The target is an amidohydrolase-related domain-containing protein from Mycobacterium, possibly a single domain of the full protein.

Target sequence: MVPHLTQYAQRFPDVQFVIDHCGAAFDAPPGQASIDDAVAMATYANVAYKWAHAPSFLSTEPYPFGDLEPKRRRAIDAFGAERVMWASDPTMTRHRASWAENLFSIRDSSSLPEDEKALILGGTARRILKWPAPQANS

The site comprises a strand running from Gln16 to Ile19, its flanking loops, the helix bearing His4 and Tyr8, and the region around Leu129. A 78-residue minibinder initially lays its first strand alongside the target's, with a helix against target Tyr8.

Starting binder: MDDAVIHLNLSRYFMEVKLRLLDPDMSPERRRKLAELLRDMARDFSDADFPVEAYDADLDALPDGDPEVHVRFPRRRR

Co-folded model of the target and the binder:
Amino acid sequence: MVPHLTQYAQRFPDVQFVIDHCGAAFDAPPGQASIDDAVAMATYANVAYKWAHAPSFLSTEPYPFGDLEPKRRRAIDAFGAERVMWASDPTMTRHRASWAENLFSIRDSSSLPEDEKALILGGTARRILKWPAPQANS
Amino acid sequence: MDDAVIHLNLSRYFMEVKLRLLDPDMSPERRRKLAELLRDMARDFSDADFPVEAYDADLDALPDGDPEVHVRFPRRRR
């Protein structure tokens, strides 16, 4: 599956690819998905990573999801915080964690430097997904 | 890297590729190249019997005012 993405990332270096939903392996039991394949793609500068709904895919612990910490660190170390973005859709009510628990597990983390928090919680998404800025098109 | 983003979602039963257009002034040539890329990815990620042509017309007629094109494929049986 991921090998096909490798060729596109190589052939189209001017296209931005984003691996959504933590790149969670689709066959894993809830909370036990692997991020190995997604992290392997970090070698390509045009591949970014969405840390989205992570408690549902990657955690079997209650808030603050201590078992996410080493997985989140692994993704950040591989991609760089400038290519990692947090996402959560508040309409996704089937997740194990509330929207607030998702956000606060990152915002209030004692293990993440503040510059990484600023990128992951907004700076990266603003840069890569480019908000429509009125003057950017002049 | 400023004009488009491709999101990849994986699931047990299908794969989804989403092309999001970020530059509303993108040239027709650039749009055609991105449509060809999406079509090539659809061909590579789908079952060999899946008719990619079912999406070609939709790719060529991207909706006005919607910057996103969604393409879903059934997963190969394996």

All structures, and all gains, losses and neutral effects, are computational estimates rather than measurements. Each round modifies the parent sequence, meaning the best design so far. Substituted residues always belong to the binder.

## Round 1: position 44

Glutamate is put in place of Asp44, a helix residue that packs against target His4 and Tyr8 and hydrogen-bonds to Gln7 and Tyr8. With this substitution applied, predicted binding is maintained, and the parent sequence stands. The longer acid keeps the packing but loses both hydrogen bonds, suggesting that they contribute little.

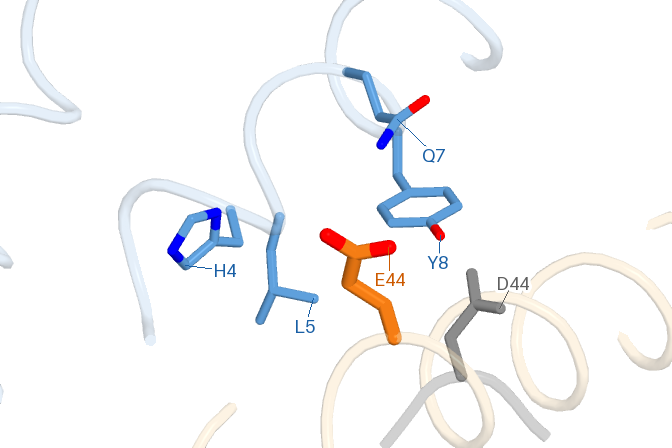
Glutamate in place of Asp44 near target His4, Gln7 and Tyr8, with the old side chain gray, the new one orange and target residues blue. In every panel, a dashed line is a polar contact in that particular model; a bond that most other predictions lack is treated as absent in the text.

## Round 2: positions 22 and 37

Isoleucine takes the place of Leu22, a loop residue against target Leu129 and Lys130, and serine that of helical Leu37, which touches target Tyr8, Phe12 and Val15. Introduced into the parent sequence, the pair produces a predicted loss in binding and is dropped. No reliable complex emerges, so lost hydrophobic bulk at position 37 is only a possible cause.

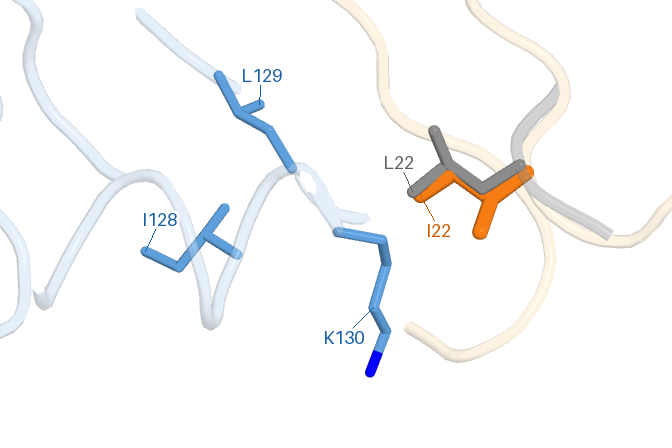
Isoleucine in place of Leu22, with target Ile128, Leu129 and Lys130.

## Round 3: position 2

Histidine is tried in place of Asp2, a loop residue that only grazes target Lys130. The variant is probably a better binder and becomes the parent sequence. His2 packs against target Asp14, Val15 and Gln16, and binder Asp3 gains a backbone hydrogen bond to Asp14. A largely neutral ring plausibly suits this acidic neighbourhood better than a carboxylate.

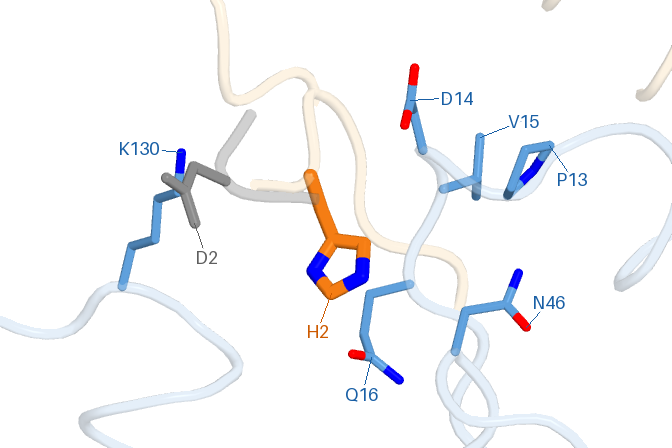
Histidine in place of Asp2, with target Asp14, Val15, Gln16 and Lys130.

## Round 4: positions 7 and 12

Threonine stands in place of His7, a strand residue against target Val18, and glutamate in place of Arg12, a loop residue now without steady contact. In this variant the modelled hold on the target is stronger, and both are carried forward. Thr7 touches target Val18 and Asp20, while Glu12 meets target Asp27 and Ala28, hydrogen-bonding to Asp27 through backbone despite their like charges. Threonine's preference for strands may help, but neither substitution is tested alone.

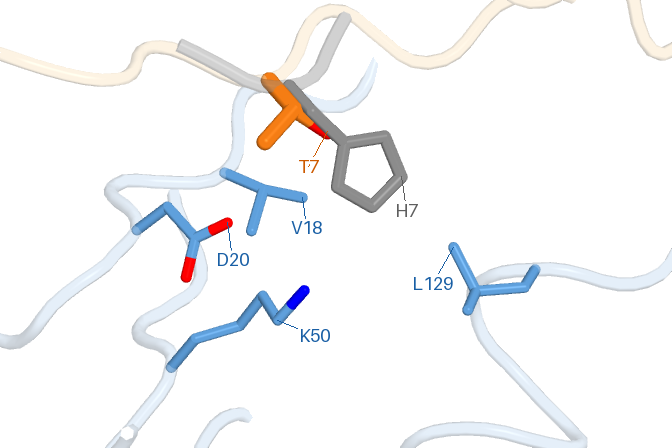
Threonine in place of His7, with target Val18 and Asp20.

## Round 5: positions 1, 8, 9 and 30

The binder receives isoleucine in place of Met1, alanine for Leu8, leucine for Asn9 and lysine for Arg30. The old residues respectively touch target Pro132, Leu5 and Asp20 and form a salt bridge with target Asp14. The predicted grip is greatly loosened, and the set is rejected. Ala8 retains its strand pairing and Leu9 meets target His21, but Ile1 and Lys30 make no steady contact. The lost salt bridge may contribute, as may the smaller side chain at position 8.

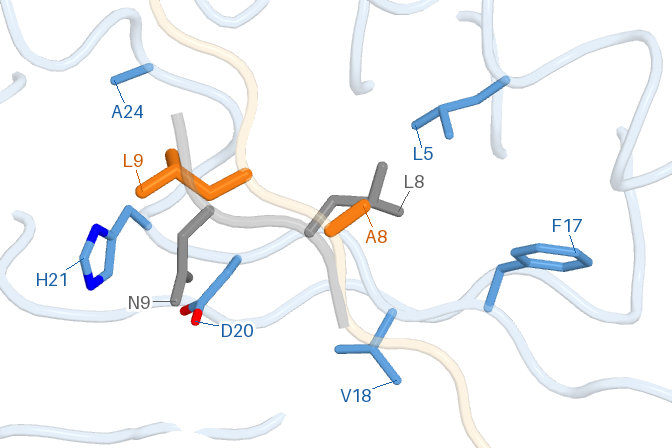
Alanine in place of Leu8 and leucine in place of Asn9, with target Leu5, Val18, Asp20 and His21.

## Round 6: positions 9, 21, 26 and 45

Aspartate enters in place of Asn9, beside target Asp20, and tyrosine in place of Phe45, against target His4 and Tyr8. Valine replaces Leu21 and leucine replaces Met26, both lacking steady contact. Together they probably impair binding severely and are discarded. Tyr45 only brushes target Met1. Asp9 hydrogen-bonds to target His21 but brings negative charge close to Asp20, a plausible penalty.

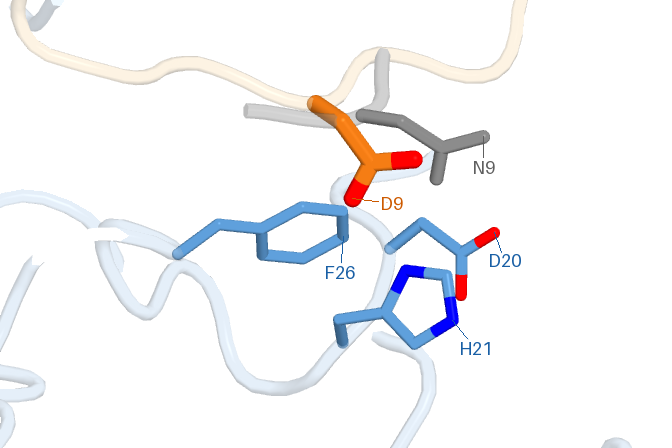
Aspartate in place of Asn9, with target Asp20, His21 and Phe26.

## Round 7: positions 22 and 37

Tyrosine is put in place of Leu22, now against target Trp131, and valine in place of Leu37, against target Tyr8 and Phe12. With these applied, binding is presumably reduced, so the parent sequence stays. Tyr22 finds no steady partner, and Val37 trades target Tyr8 for Phe17. Leucine's shape may fit better at either position.

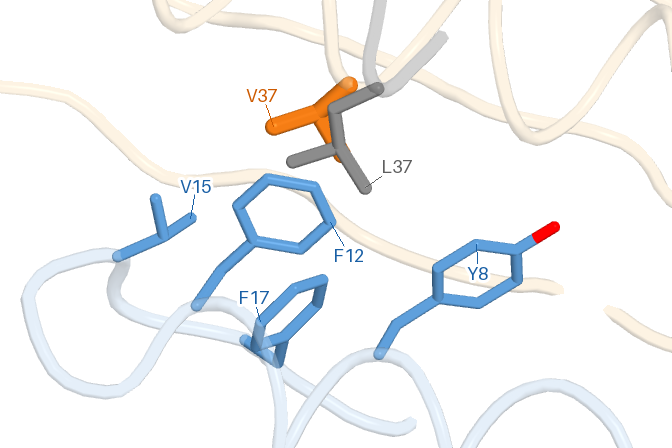
Valine in place of Leu37, with target Tyr8, Phe12 and Phe17.

## Round 8: positions 2 and 10

Serine takes the place of His2, which covers target Asp14 to Gln16. Proline replaces Leu10, a strand residue that touches target Ala24 and Ala25 and pairs with the backbone of Phe26. The combination produces a computed loss in binding and is not kept. Ser2 retains only Gln16. Pro10 contacts target His21 and Phe26 but loses the pairing, perhaps because proline has no amide hydrogen to donate.

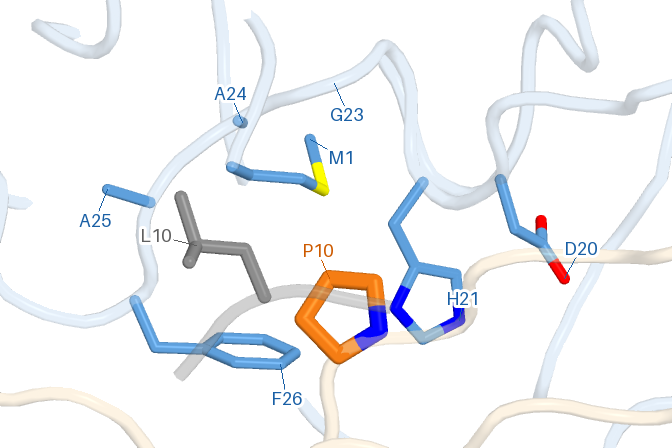
Proline in place of Leu10, with target His21, Ala24, Ala25 and Phe26.

## Round 9: positions 4, 9, 37 and 76

This round puts glycine in place of Ala4, which pairs with the backbone of target Gln16, and aspartate in place of Asn9, beside target Asp20. Lysine replaces Leu37, against target Tyr8 and Phe12, and phenylalanine replaces Arg76, which has no steady partner. The result is probably a much worse binder and is set aside. Its placement is uncertain, so a more flexible strand and poorly accommodated charges remain conjectures.

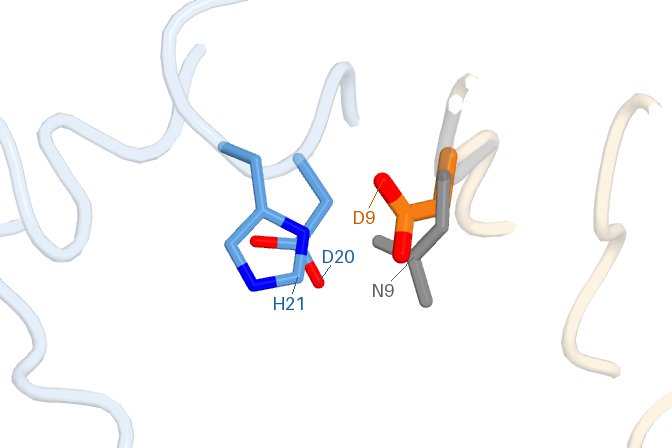
Aspartate in place of Asn9, with target Asp20 and His21.

## Round 10: position 45

Tyrosine is tested alone in place of Phe45, the helix residue against target His4 and Tyr8. The predicted hold on the target is essentially unchanged, as is the parent sequence. Tyr45 gives up Tyr8 but keeps His4 and hydrogen-bonds to the backbone of target Met1 and Leu5, apparently an even exchange. By itself, it therefore does not explain round 6.

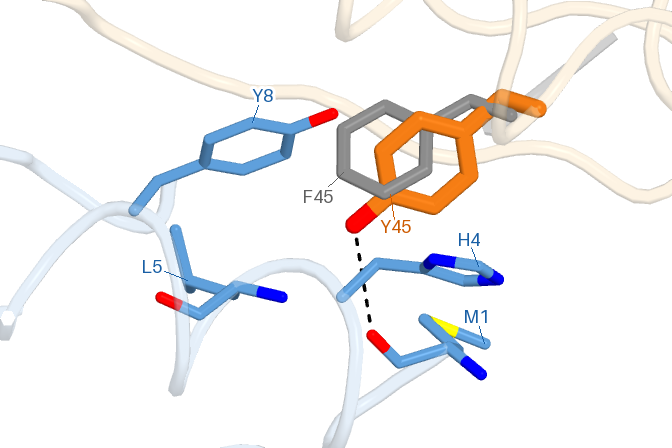
Tyrosine in place of Phe45, with target Met1, His4, Leu5 and Tyr8.

## Round 11: positions 3, 20, 22 and 45

Leucine enters in place of both Asp3, which contacts target Asp14 and Trp131, and Arg20, which skims target Leu129. Alanine replaces Leu22, also against Trp131, and tryptophan replaces Phe45, against target His4 and Tyr8. The modelled grip is sharply loosened, and none is retained. Leu3 packs against target Asp14 and Val15, and Leu20 against Leu129, but Ala22 and Trp45 lose steady contact. Alanine may be too small and tryptophan too bulky.

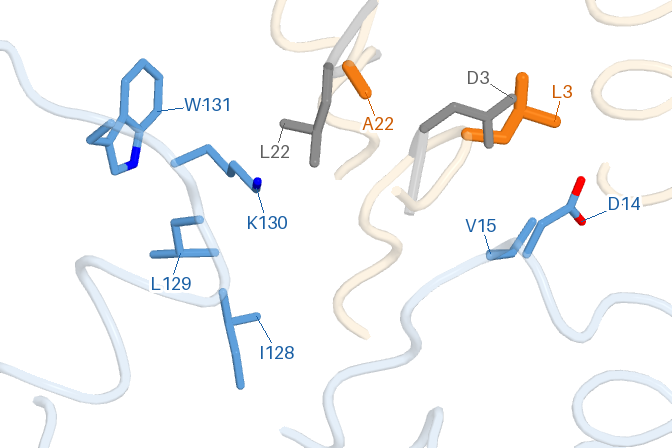
Leucine in place of Asp3 and alanine in place of Leu22, with target Asp14, Val15, Leu129 and Trp131.

## Round 12: positions 23 and 76

Glutamate stands in place of Asp23, a loop residue against target Trp131, and tyrosine in place of Arg76, which makes no steady contact. The pair probably impairs binding and is dropped. Glu23 forms a salt bridge with target Lys130, while Tyr76 finds no partner. The bridge may not repay the packing lost against Trp131 and elsewhere.

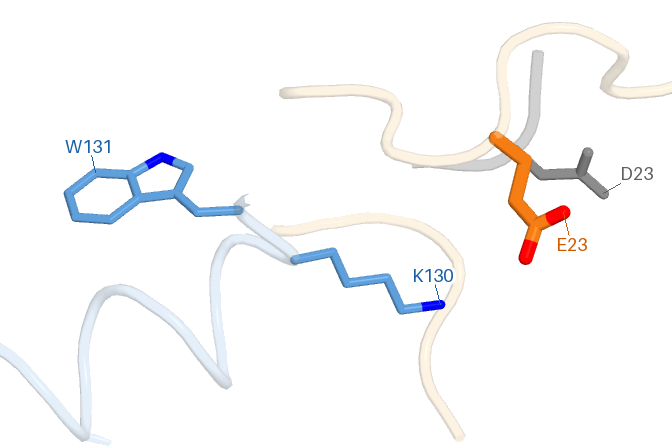
Glutamate in place of Asp23, with target Lys130 and Trp131.

## Round 13: positions 6 and 11

Glutamine is put in place of Ile6, which packs against target Val15 and Phe17 and pairs with the backbone of Gln16 and Val18. Glutamate replaces Ser11, which touches target Phe26 and hydrogen-bonds to Asp27. With both applied, predicted binding is greatly reduced, and the parent sequence remains. The model cannot place this variant reliably. A polar group on a hydrophobic patch and an acid near Asp27 are both possible liabilities.

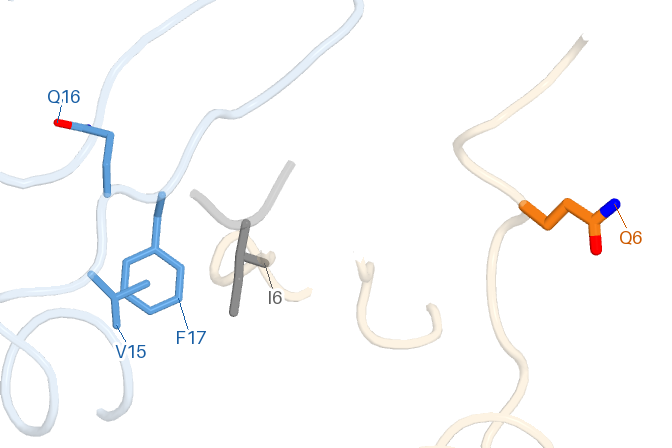
Glutamine in place of Ile6, laid onto the earlier design's pose, with target Val15, Gln16 and Phe17.

## Round 14: positions 23 and 41

Glycine takes the place of Asp23, against target Trp131, and tyrosine that of helical Met41, against target Tyr8. These produce a large predicted loss in binding and are rejected. Gly23 loses its contact, whereas Tyr41 still packs against Tyr8 and adds a hydrogen bond involving backbone. The contacts do not readily explain so large a loss.

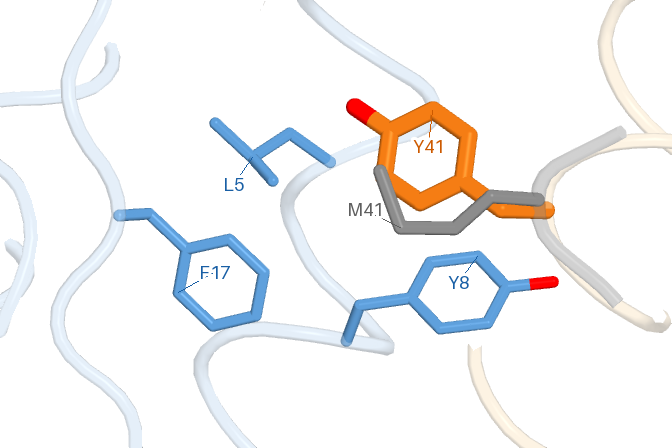
Tyrosine in place of Met41, with target Leu5, Tyr8 and Phe17.

## Round 15: positions 1, 9, 10 and 44

The binder receives serine in place of Met1, against target Pro132, and alanine in place of Asn9, against target Asp20. Tyrosine replaces Leu10, which contacts target Ala24 to Phe26, and asparagine replaces Asp44, hydrogen-bonded to target Gln7 and Tyr8. This is probably a better binder, and it becomes the parent sequence. Tyr10 preserves leucine's contacts, reaches target Met1 and hydrogen-bonds to the backbone of target Gly23. Ser1 and Ala9 make only glancing contact, and Asn44 rests against target His4. Tyrosine's reach is a plausible explanation, although its effect is not isolated.

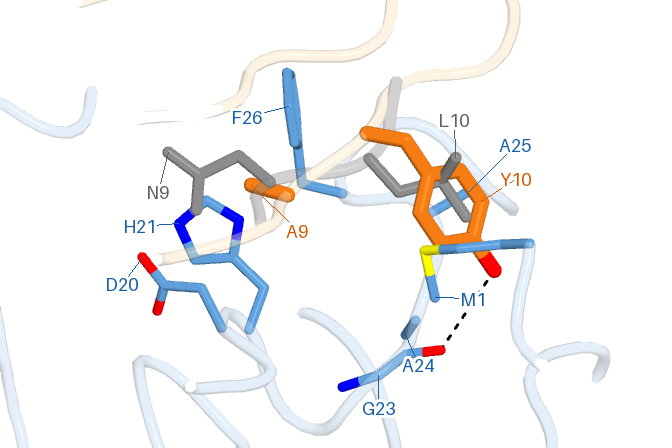
Tyrosine in place of Leu10 and alanine in place of Asn9, with target Met1, Asp20 and Gly23 to Phe26.

## Round 16: positions 1, 12, 22 and 41

Threonine enters in place of Ser1, aspartate for Glu12, glutamate for Leu22 and asparagine for Met41. The old residues respectively graze target Asp14 and contact target Asp27, Lys130 and Tyr8. The predicted hold is much weaker, and the set is discarded. Thr1, Asp12 and Asn41 keep those partners, and Glu22 forms a salt bridge with Lys130. However, binder Tyr10 loses target Gly23, Ala24 and Ala25, which may outweigh the bridge.

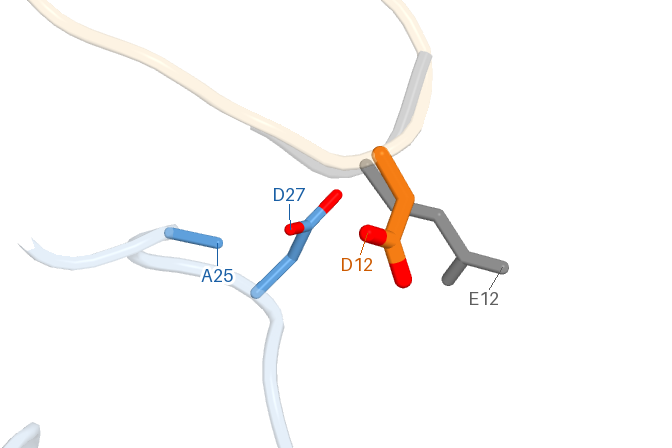
Aspartate in place of Glu12, with target Ala25 and Asp27.

## Round 17: position 4

The binder is altered by glutamate in place of Ala4, the strand residue paired with target Gln16. Its computed grip is thereby greatly loosened, so alanine stays. The pairing survives, but binder His2 loses target Val15, and binder Tyr10 loses target Gly23 and Ala24. A larger, charged side chain near target Asp14 may shift the whole strand.

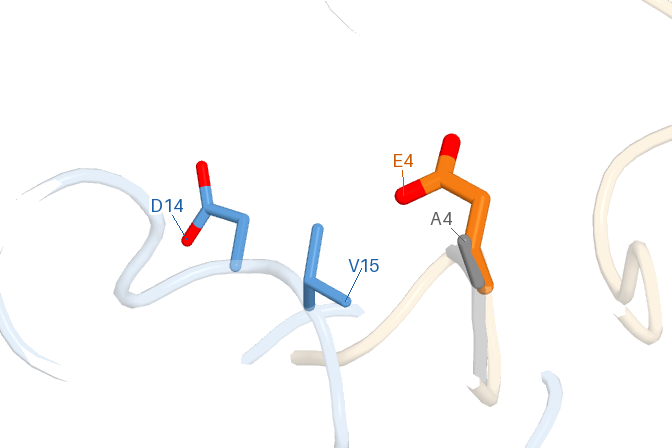
Glutamate in place of Ala4, with target Asp14 and Val15.

## Round 18: positions 2, 11, 22 and 30

Valine stands in place of His2, which now contacts target Val15, Gln16, Ile128 and Lys130. Isoleucine replaces Ser11, against target Phe26; tyrosine replaces Leu22, against Lys130; and histidine replaces Arg30, salt-bridged to target Asp14. Together they probably impair binding severely and are not adopted. No dependable structure results, though disturbing several anchors at once could be responsible.

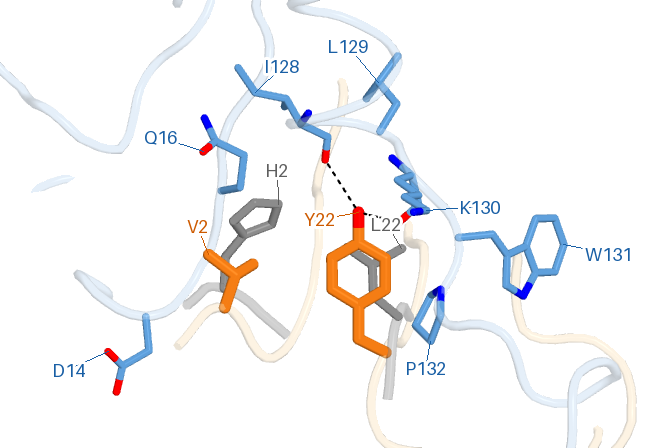
Valine in place of His2 and tyrosine in place of Leu22, with target Gln16, Ile128 and Lys130.

## Round 19: position 8

Isoleucine is put in place of Leu8, which packs against target Leu5 and pairs with the backbone of Val18 and Asp20. Binding is presumably maintained, and the parent sequence is kept. Ile8 reproduces these contacts, suggesting that either isomer fits.

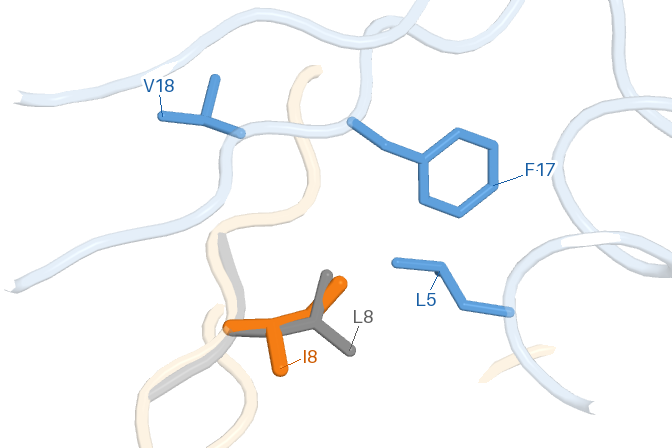
Isoleucine in place of Leu8, with target Leu5, Phe17 and Val18.

## What the predictions favor

The best design is that of round 15, which also carries the substitutions of rounds 3 and 4. Its interface is modelled with confidence, and its predicted binding is far better than the starting binder's.

Final binder: SHDAVITLAYSEYFMEVKLRLLDPDMSPERRRKLAELLRDMARNFSDADFPVEAYDADLDALPDGDPEVHVRFPRRRR

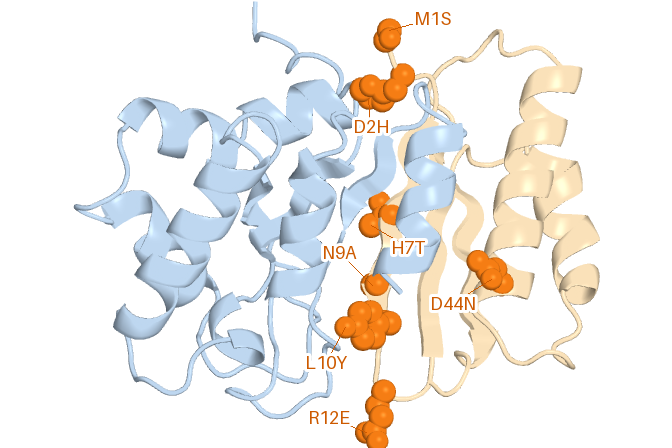
The final complex, with the target pale blue, the binder pale orange and side chains that differ from the start as orange spheres.

The predictions favor a binder that extends the target's sheet, with backbone bonds from positions 3, 4, 6, 8 and 10 to target Asp14, Gln16, Val18, Asp20 and Phe26. Along this stretch they favor histidine at 2, alanine at 4, isoleucine at 6 against target Val15 and Phe17, and leucine or isoleucine at 8 against target Leu5. Thr7, Ala9, Tyr10 and Glu12 belong to the favored binder too, although each arrived in a combination.

On the binder's helix, the preferred arrangement has hydrophobic Leu37 and Met41 and an aromatic residue at 45 covering target His4, Tyr8 and Phe12, while position 44 appears tolerant. Binder Arg30 supplies a salt bridge to target Asp14, and Leu22 packs against target Lys130.

The clearest substitution to avoid is glutamate at 4. On evidence from combinations, the predictions also disfavor acids at 9 and 11, proline at 10, glutamine at 6, replacing Leu22 or Leu37, and trading packing for a salt bridge to target Lys130.